The target was a stress-response A/B barrel domain-containing protein. The site ran across helices, strands and nearby loops, and mixed charged side chains with small residues such as glycine and alanine.

Target sequence: MTIRNVVMWKLATEDPAERAEQAARIKAGLESLPAAVPEILSFEVGIDALFPGDNHDVVLIGDFADAEALQRYIDAPAHKEVAGYIRTVVGGRSAVDFEL

The binder was an antibody Fv, with its heavy chain (HC) and light chain (LC) each numbered sequentially. Binder residues carry a chain label throughout, and unlabelled residues belong to the target.

Starting Fv: VH: QVQLVQSGAEVKKPGASVKVSCKASGYTSTYNEMNWVRQATGQGLEWMGWMDPYDGDTGYAQKFQGRVTMTRNTSISTAYMELSSLRSEDTAVYYCARKSYEIFTKKPELKDVWGQGTTVTVSS VL: QSVLTQPPSVSAAPGQKVTISCSGSSSNIGFFSFYWYQQLPGTAPKLLIYSSSSRPSGIPDRFSGSKSGTSATLGITGLQTGDEADYYCGTHDSEDYWAYVFGGGTKLTVL

Computed backbone of the complex, before any changes:
């Protein structure tokens, strides 16, 4: 069964300029993943437009063929590189993985 | 409030392995990356690696690559660090540390929690 | 030997101001936010500064952090004898698998 992975991040910084720059870097990194990770069936990244500092800052919605495909994506070197950057700037992370 | 309680002191011979446990208690609704840091007597802090509790992913400092393994058992909220092929230079206090943030506020605040430290002595 | 360089020691009298420097490179301090930690004798480290200039709850505003280029600075005003400790900077490094690195530490003596 197809798995939909939804992840939201809240950045740790209190500075609006840093927040915007870091959100943009996260989005660019995540958007580079479909070219490097064949397990990604679809991938959408959004940056909060309306309530920066109040809402979570970045959302990822990705689809995978099954839980094993999701695990291979998590283990992929390209994903680890992007996750490495995110780890340096994130204050909070929320996720749901559900069947379609 | 989160507490990290580590396993007790260990004395090992060169060439052995040691496995240190770090049990989390208390509640947090935020990101909880676990880090391991060591400190030899009279020396500075040395980062060993991190472990992501969401998926068990890890990253190790190059110095320890091939000798260290970091794992967790989510059912008992416990992280582990195992260091193999011990040498006298591995004699140190080993800390687990976790950062967490409050995600449902306008001003996220980093909370920094360290275990009490575990002394590992590698005797010749 | 750390890629983050701190002076090994600093000292000042009670009530005075001291700064502690941390020198790095474009791959660490020049790229990432950084942290400062206080380690009192016989205890685990405690976070003083995160995100370059933010303080956790309970850290008085006489502790401050700043960054310029590839250098970071911890400022401590109104020194108290209880501030006598080892101080470490820390940050990530993009050239070493996003690894974390600590500075060598600075021993603060309050005379």

Each design added mutations to the incumbent, the best design up to that point. All structures and outcomes here were predicted by a structural model and, however plausible, were never verified by measurement.

## Design 1: HC Y101K, LC Y35N

HC Tyr101, in CDR-H3, lay against target Ala12 and Gly91, while LC Tyr35, in CDR-L1, only grazed Thr88. Together the mutations were predicted to stabilize the complex, and this design became the incumbent.

HC Lys101 kept the packing, hydrogen-bonded to the backbone of Leu11 and Ala12, and formed a salt bridge with Glu14. Its own backbone paired with that of Gly91. LC Asn35 made no lasting contact, but LC Tyr50 settled against Glu14. The lysine's reach and charge plausibly suited this acidic loop, although the two mutations were not separated.

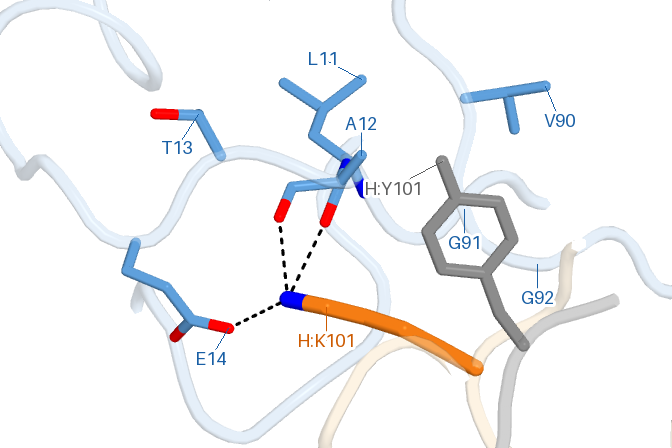
HC Y101K near Leu11, Ala12, Glu14 and Gly91, with the old side chain gray, the new one orange and target residues blue. Each close-up shows one of several predicted models, with close polar atoms joined by dashes; a bond that most other predictions lack is treated as absent in the text.

## Design 2: LC W98Y

LC Trp98, in CDR-L3, covered Glu81, Gly84, Tyr85 and Thr88 on a target helix and made a backbone hydrogen bond to Arg87. Predicted affinity was higher with tyrosine, and the mutation was kept.

LC Tyr98 covered the same patch, trading the Arg87 bond for one to Glu81. A smaller aromatic ring with a polar tip may have fitted this helix face more comfortably.

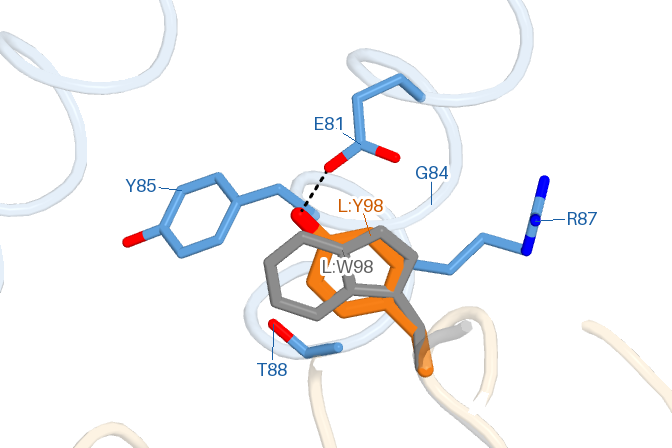
LC W98Y beside target Glu81, Gly84, Tyr85 and Thr88.

## Design 3: HC Y31I, HC P108A, LC F34V

HC Tyr31 (CDR-H1) brushed Gly92 and Arg93, and HC Pro108 (CDR-H3) brushed Lys10, Glu14 and Gly53. LC Phe34 (CDR-L1) had no consistent partner. The design came out ahead in the prediction, and all three mutations were carried forward.

HC Ala108 only skimmed Lys10 and Glu14, and neither of the other new residues held a contact. HC Thr30 gained a hydrogen bond to the Arg93 backbone. Contacts at the mutated positions did not explain the gain.

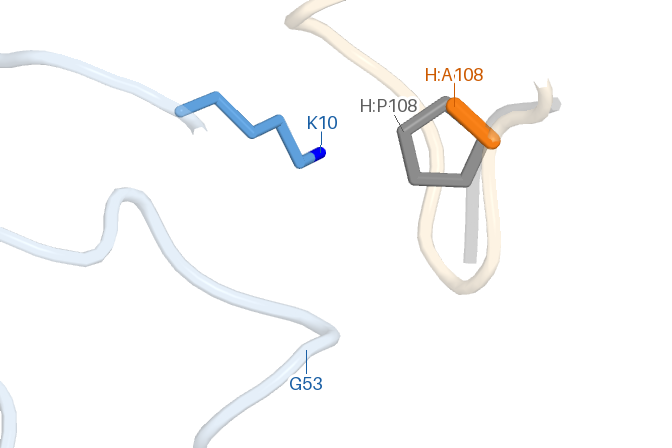
HC P108A near target Lys10 and Gly53.

## Design 4: LC H92G

LC His92, in CDR-L3, rested on Thr88. Glycine was predicted to destabilize the complex severely, and the incumbent stayed.

LC Gly92 hardly reached Thr88. The LC Tyr98 bond to Glu81 and a salt bridge from HC Lys107 to target Asp54 disappeared, and HC Asp57 approached the like-charged Asp75. New contacts with Arg87 and Arg93 evidently did not compensate. Removing the ring probably left a gap and loosened the loop.

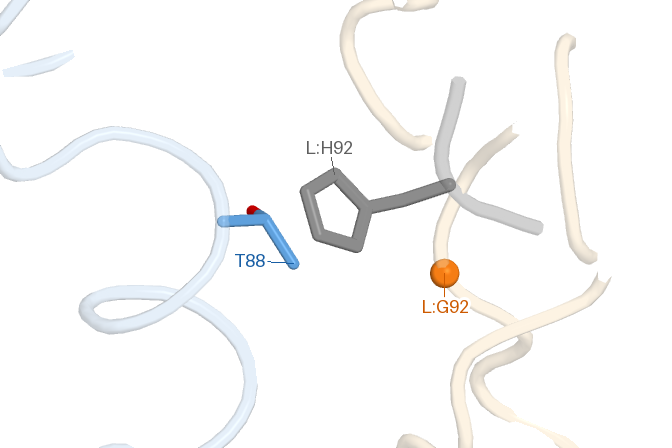
LC H92G next to target Thr88.

## Design 5: HC K101W

HC Lys101 linked the backbone of Leu11, Ala12 and Gly91 with the carboxylate of Glu14. With tryptophan there, the Fv was far less likely to bind, by the model, and the mutation was dropped.

The Fv could not be placed reliably on the target. A rigid, neutral indole cannot form the salt bridge and may also have been too bulky for this spot.

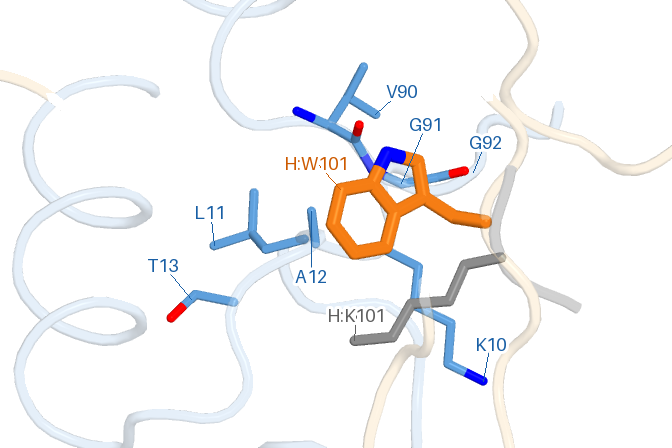
HC K101W laid onto the incumbent's pose, near target Leu11, Ala12 and Gly91.

## Design 6: HC I103W

HC Ile103, in CDR-H3, sat against Gly92. Predicted affinity was lower with tryptophan, so isoleucine remained.

HC Trp103 leaned on His56 instead. Hydrogen bonds from HC Thr30 to Arg93 and from HC Thr105 to Lys10 were lost, though HC Asp52 gained a salt bridge with Arg93. The larger ring may have nudged the loop into a poorer fit.

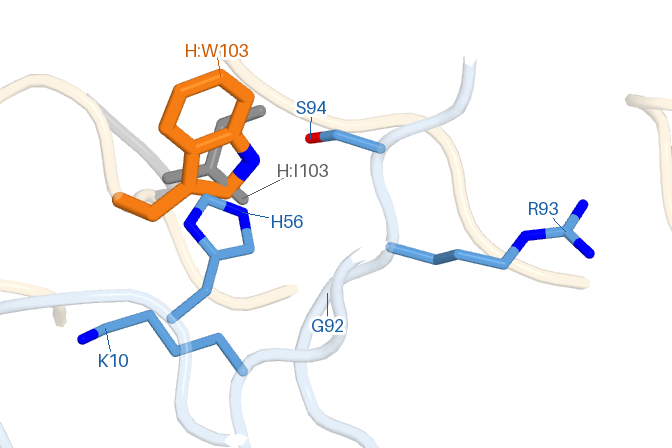
HC I103W among target Lys10, His56, Gly92 and Arg93.

## Design 7: HC S100L, HC K101T, HC K107R

Within CDR-H3, HC Ser100 grazed Gly91, HC Lys101 held Leu11, Ala12, Glu14 and Gly91, and HC Lys107 paired with target Asp54. The combination came out far behind in the prediction and was discarded.

HC Leu100 found no stable partner. HC Thr101 kept hold of Gly91 alone, while HC Arg107 turned to Glu14. Threonine's short reach was a plausible cause, and a substitute salt bridge to Glu14 was apparently not enough, but any of the mutations could have contributed.

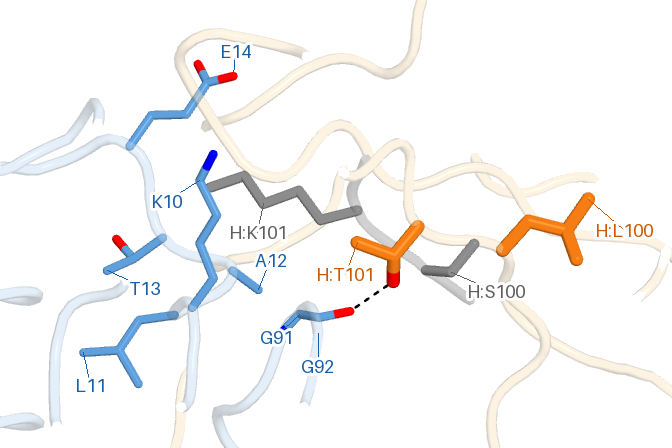
HC K101T and HC S100L near target Leu11, Ala12, Glu14 and Gly91.

## Design 8: HC D57S, LC Y98K

HC Asp57, in CDR-H2, formed a salt bridge with Lys80, and LC Tyr98 lay along the helix from Glu81 to Thr88. The pair was predicted to be very harmful and was not kept.

No dependable binding arrangement emerged. Losing a charge pair and an aromatic surface probably undermined the hold on this helix, in unknown proportions.

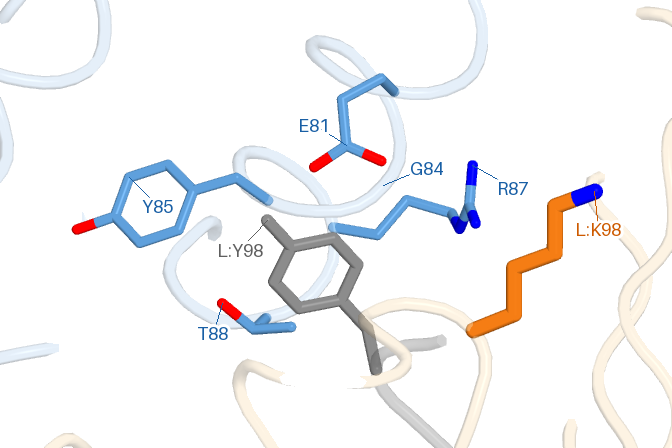
LC Y98K laid onto the incumbent's pose, beside target Glu81, Tyr85 and Thr88.

## Design 9: HC N32L

HC Asn32, in CDR-H1, hydrogen-bonded to the Gly91 backbone. Predicted affinity was much lower with leucine, and the incumbent stood.

HC Leu32 pressed against Gly91 and Gly92, and the HC Lys107 salt bridge to Asp54 was lost. Leucine is close to asparagine in size but has no polar group, suggesting that this stretch of backbone needed a hydrogen-bond partner more than hydrophobic cover.

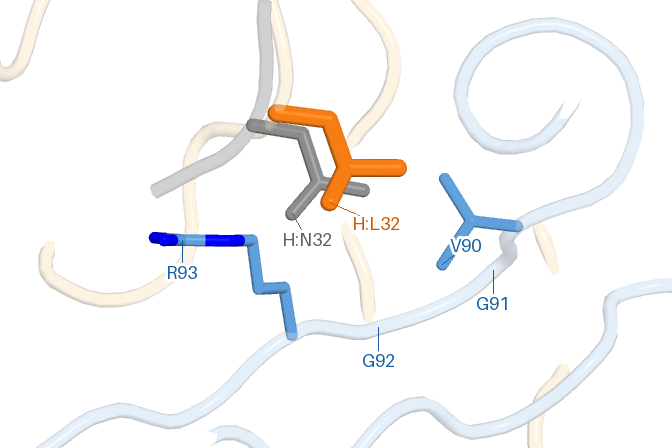
HC N32L beside target Val90, Gly91, Gly92 and Arg93.

## Design 10: HC K101Y, HC K106R

HC Lys101, the partner of Leu11, Ala12, Glu14 and Gly91, reverted to tyrosine, and HC Lys106, which touched target Asp54, became arginine. The design was predicted to destabilize the complex greatly and was set aside.

HC Tyr101 contacted Lys10, Gly91 and Gly92 without the lysine's polar bonds. HC Arg106 made only glancing contacts, and HC Lys107 lost its salt bridge. Packing again seemed a poor substitute at HC position 101, though the second mutation clouded that inference.

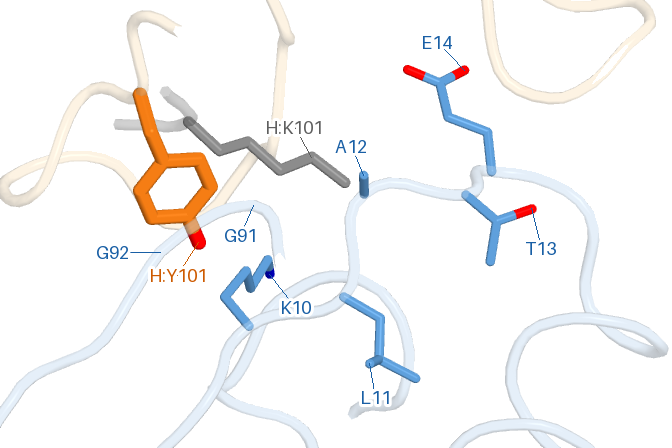
HC K101Y near target Lys10, Glu14, Gly91 and Gly92.

## Design 11: HC Y54W, HC K106E

HC Tyr54, in CDR-H2, lay on Arg93 and hydrogen-bonded to Asp97, while HC Lys106 touched target Asp54. The design came out behind in the prediction, and neither mutation was kept.

HC Trp54 had no persistent contact, and HC Glu106 put a negative charge beside target Asp54, which lost its salt bridge to HC Lys107. Either the missing tyrosine contacts or the repulsion could have been responsible.

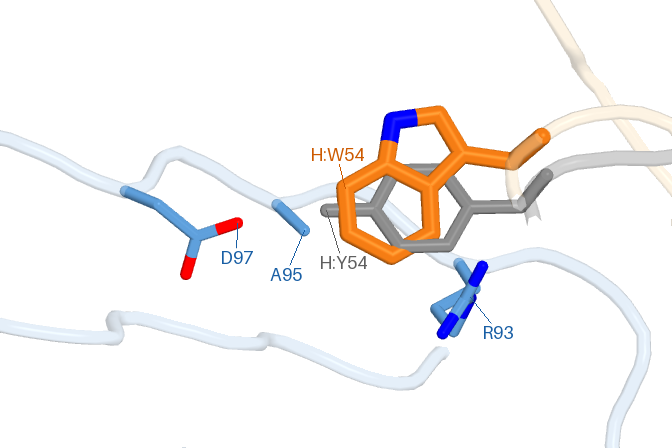
HC Y54W near target Arg93, Ala95 and Asp97.

## Design 12: LC S51L

LC Ser51, in CDR-L2, nestled against Thr13. Leucine made the Fv much less likely to bind, by the model, and was rejected.

The Fv shifted on the target, leaving LC Leu51 just grazing Ala12. Hydrogen bonds to the backbone of Arg93, Gly91 and Ala12 were lost, from HC Thr30, HC Asn32 and HC Lys101 respectively. There was probably too little room for the larger side chain.

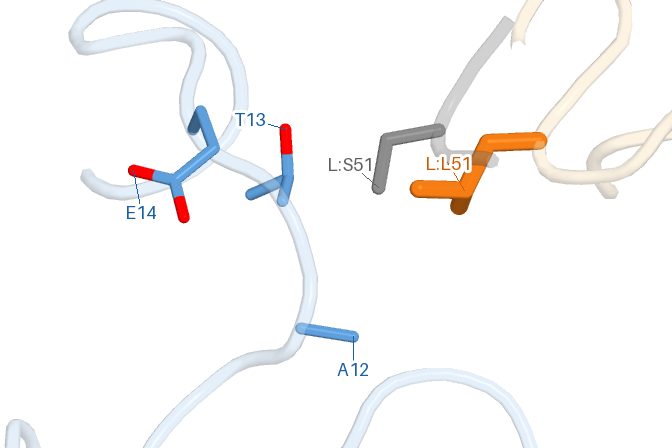
LC S51L beside target Ala12, Thr13 and Glu14.

## Design 13: LC S33N

LC Ser33, in CDR-L1, only just reached Glu18 and Gln22. Asparagine was predicted to be helpful, and this design became the incumbent.

LC Asn33 hydrogen-bonded to Glu18, likely because the longer amide spanned a gap that serine could not. Around Arg93, backbone bonds from HC Ile31 and a salt bridge from HC Asp52 replaced the HC Thr30 bond. HC Ile103 left Gly92, and HC Thr105 lost its bond to Lys10.

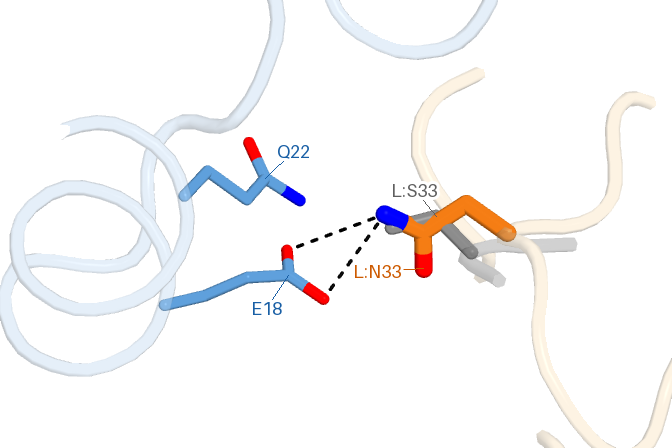
LC S33N near target Glu18 and Gln22.

## Design 14: LC Y97P

LC Tyr97, in CDR-L3, had no regular contact with the target. Proline was predicted to be harmless but brought no gain, so the incumbent was retained.

LC Pro97 was equally uninvolved. Its neighbor LC Tyr98 lost the hydrogen bond to Glu81, hinting that the ring's fit mattered more than that bond.

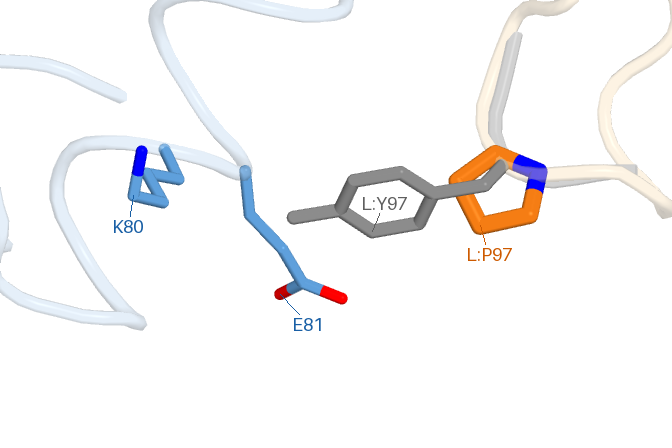
LC Y97P with target Lys80 and Glu81.

## Design 15: HC S29G, HC K101W

HC Ser29, in CDR-H1, skimmed Ser94, while HC Lys101 engaged Lys10, Leu11, Ala12, Glu14 and Gly91. Predicted affinity was far lower, and the design was dropped.

The model gave no trustworthy pose. HC K101W alone had done the same in design 5, making it the likely cause, and the glycine offered no rescue.

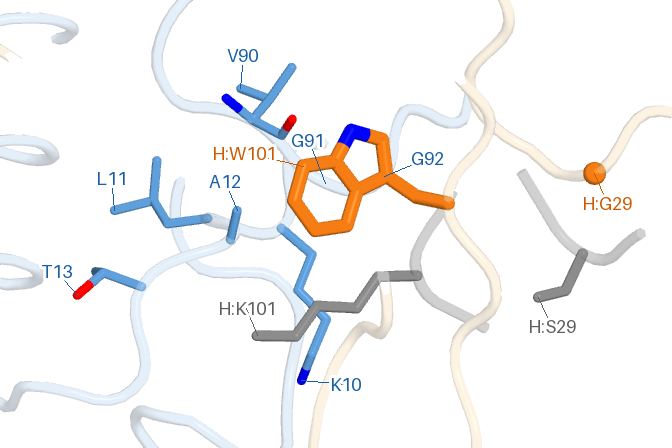
HC K101W and HC S29G with target Lys10, Leu11, Ala12 and Gly91.

## Design 16: HC D55L, LC Y98L

HC Asp55, in CDR-H2, touched Ile74, and LC Tyr98 bonded to Glu81 while covering Gly84, Tyr85 and Thr88. The two leucines were predicted to be very harmful and were not adopted.

The model could not settle on a placement. As in design 8, losing the aromatic ring at LC position 98 was a plausible cause, but a second mutation prevented a firm assignment.

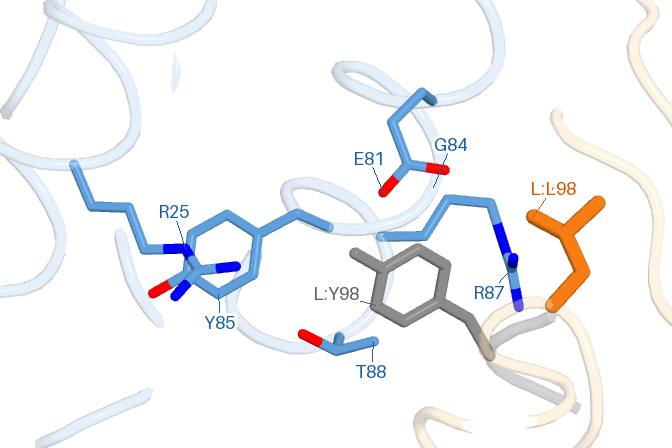
LC Y98L laid onto the incumbent's pose, near target Glu81, Gly84, Tyr85 and Thr88.

## The final incumbent

Design 13 was the best overall, far ahead of the start in the prediction. It carried HC Y31I, Y101K and P108A, with LC S33N, F34V, Y35N and W98Y.

Final Fv: VH: QVQLVQSGAEVKKPGASVKVSCKASGYTSTINEMNWVRQATGQGLEWMGWMDPYDGDTGYAQKFQGRVTMTRNTSISTAYMELSSLRSEDTAVYYCARKSKEIFTKKAELKDVWGQGTTVTVSS VL: QSVLTQPPSVSAAPGQKVTISCSGSSSNIGFFNVNWYQQLPGTAPKLLIYSSSSRPSGIPDRFSGSKSGTSATLGITGLQTGDEADYYCGTHDSEDYYAYVFGGGTKLTVL

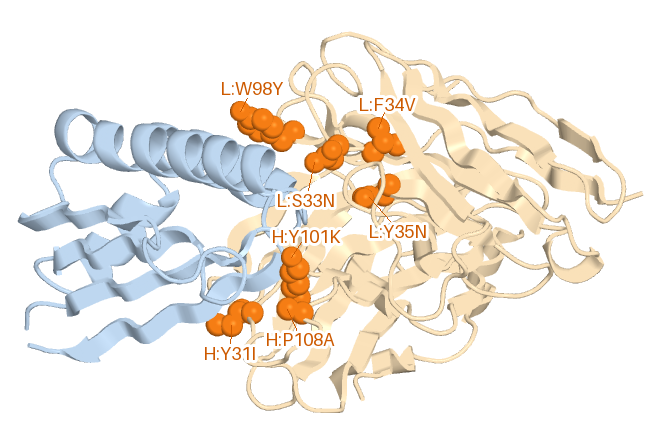
The final complex, with the target pale blue, the binder pale orange and side chains that differ from the start as orange spheres.

## What the predictions favored

The predictions favored polar partners for the target's exposed backbone. Lysine was preferred at HC position 101, where it reached Leu11, Ala12, Glu14 and Gly91, and asparagine at HC position 32, where it bonded to Gly91. On the helices, they favored tyrosine at LC position 98, histidine against Thr88 at LC position 92, and asparagine facing Glu18 at LC position 33. HC Tyr54 on Arg93 and Asp97, and HC Asp57 opposite Lys80, also seemed worth keeping, though neither was mutated alone.

The changes to avoid, by the model, were added bulk at LC Ser51 or HC Ile103, a hydrophobic replacement for HC Lys101 or HC Asn32, and removal of the LC His92 side chain. Combined mutations argued less firmly against a nonaromatic residue at LC position 98 or a negative charge near target Asp54. Overall, side chains of suitable length and polarity were predicted to serve this target better than extra hydrophobic surface.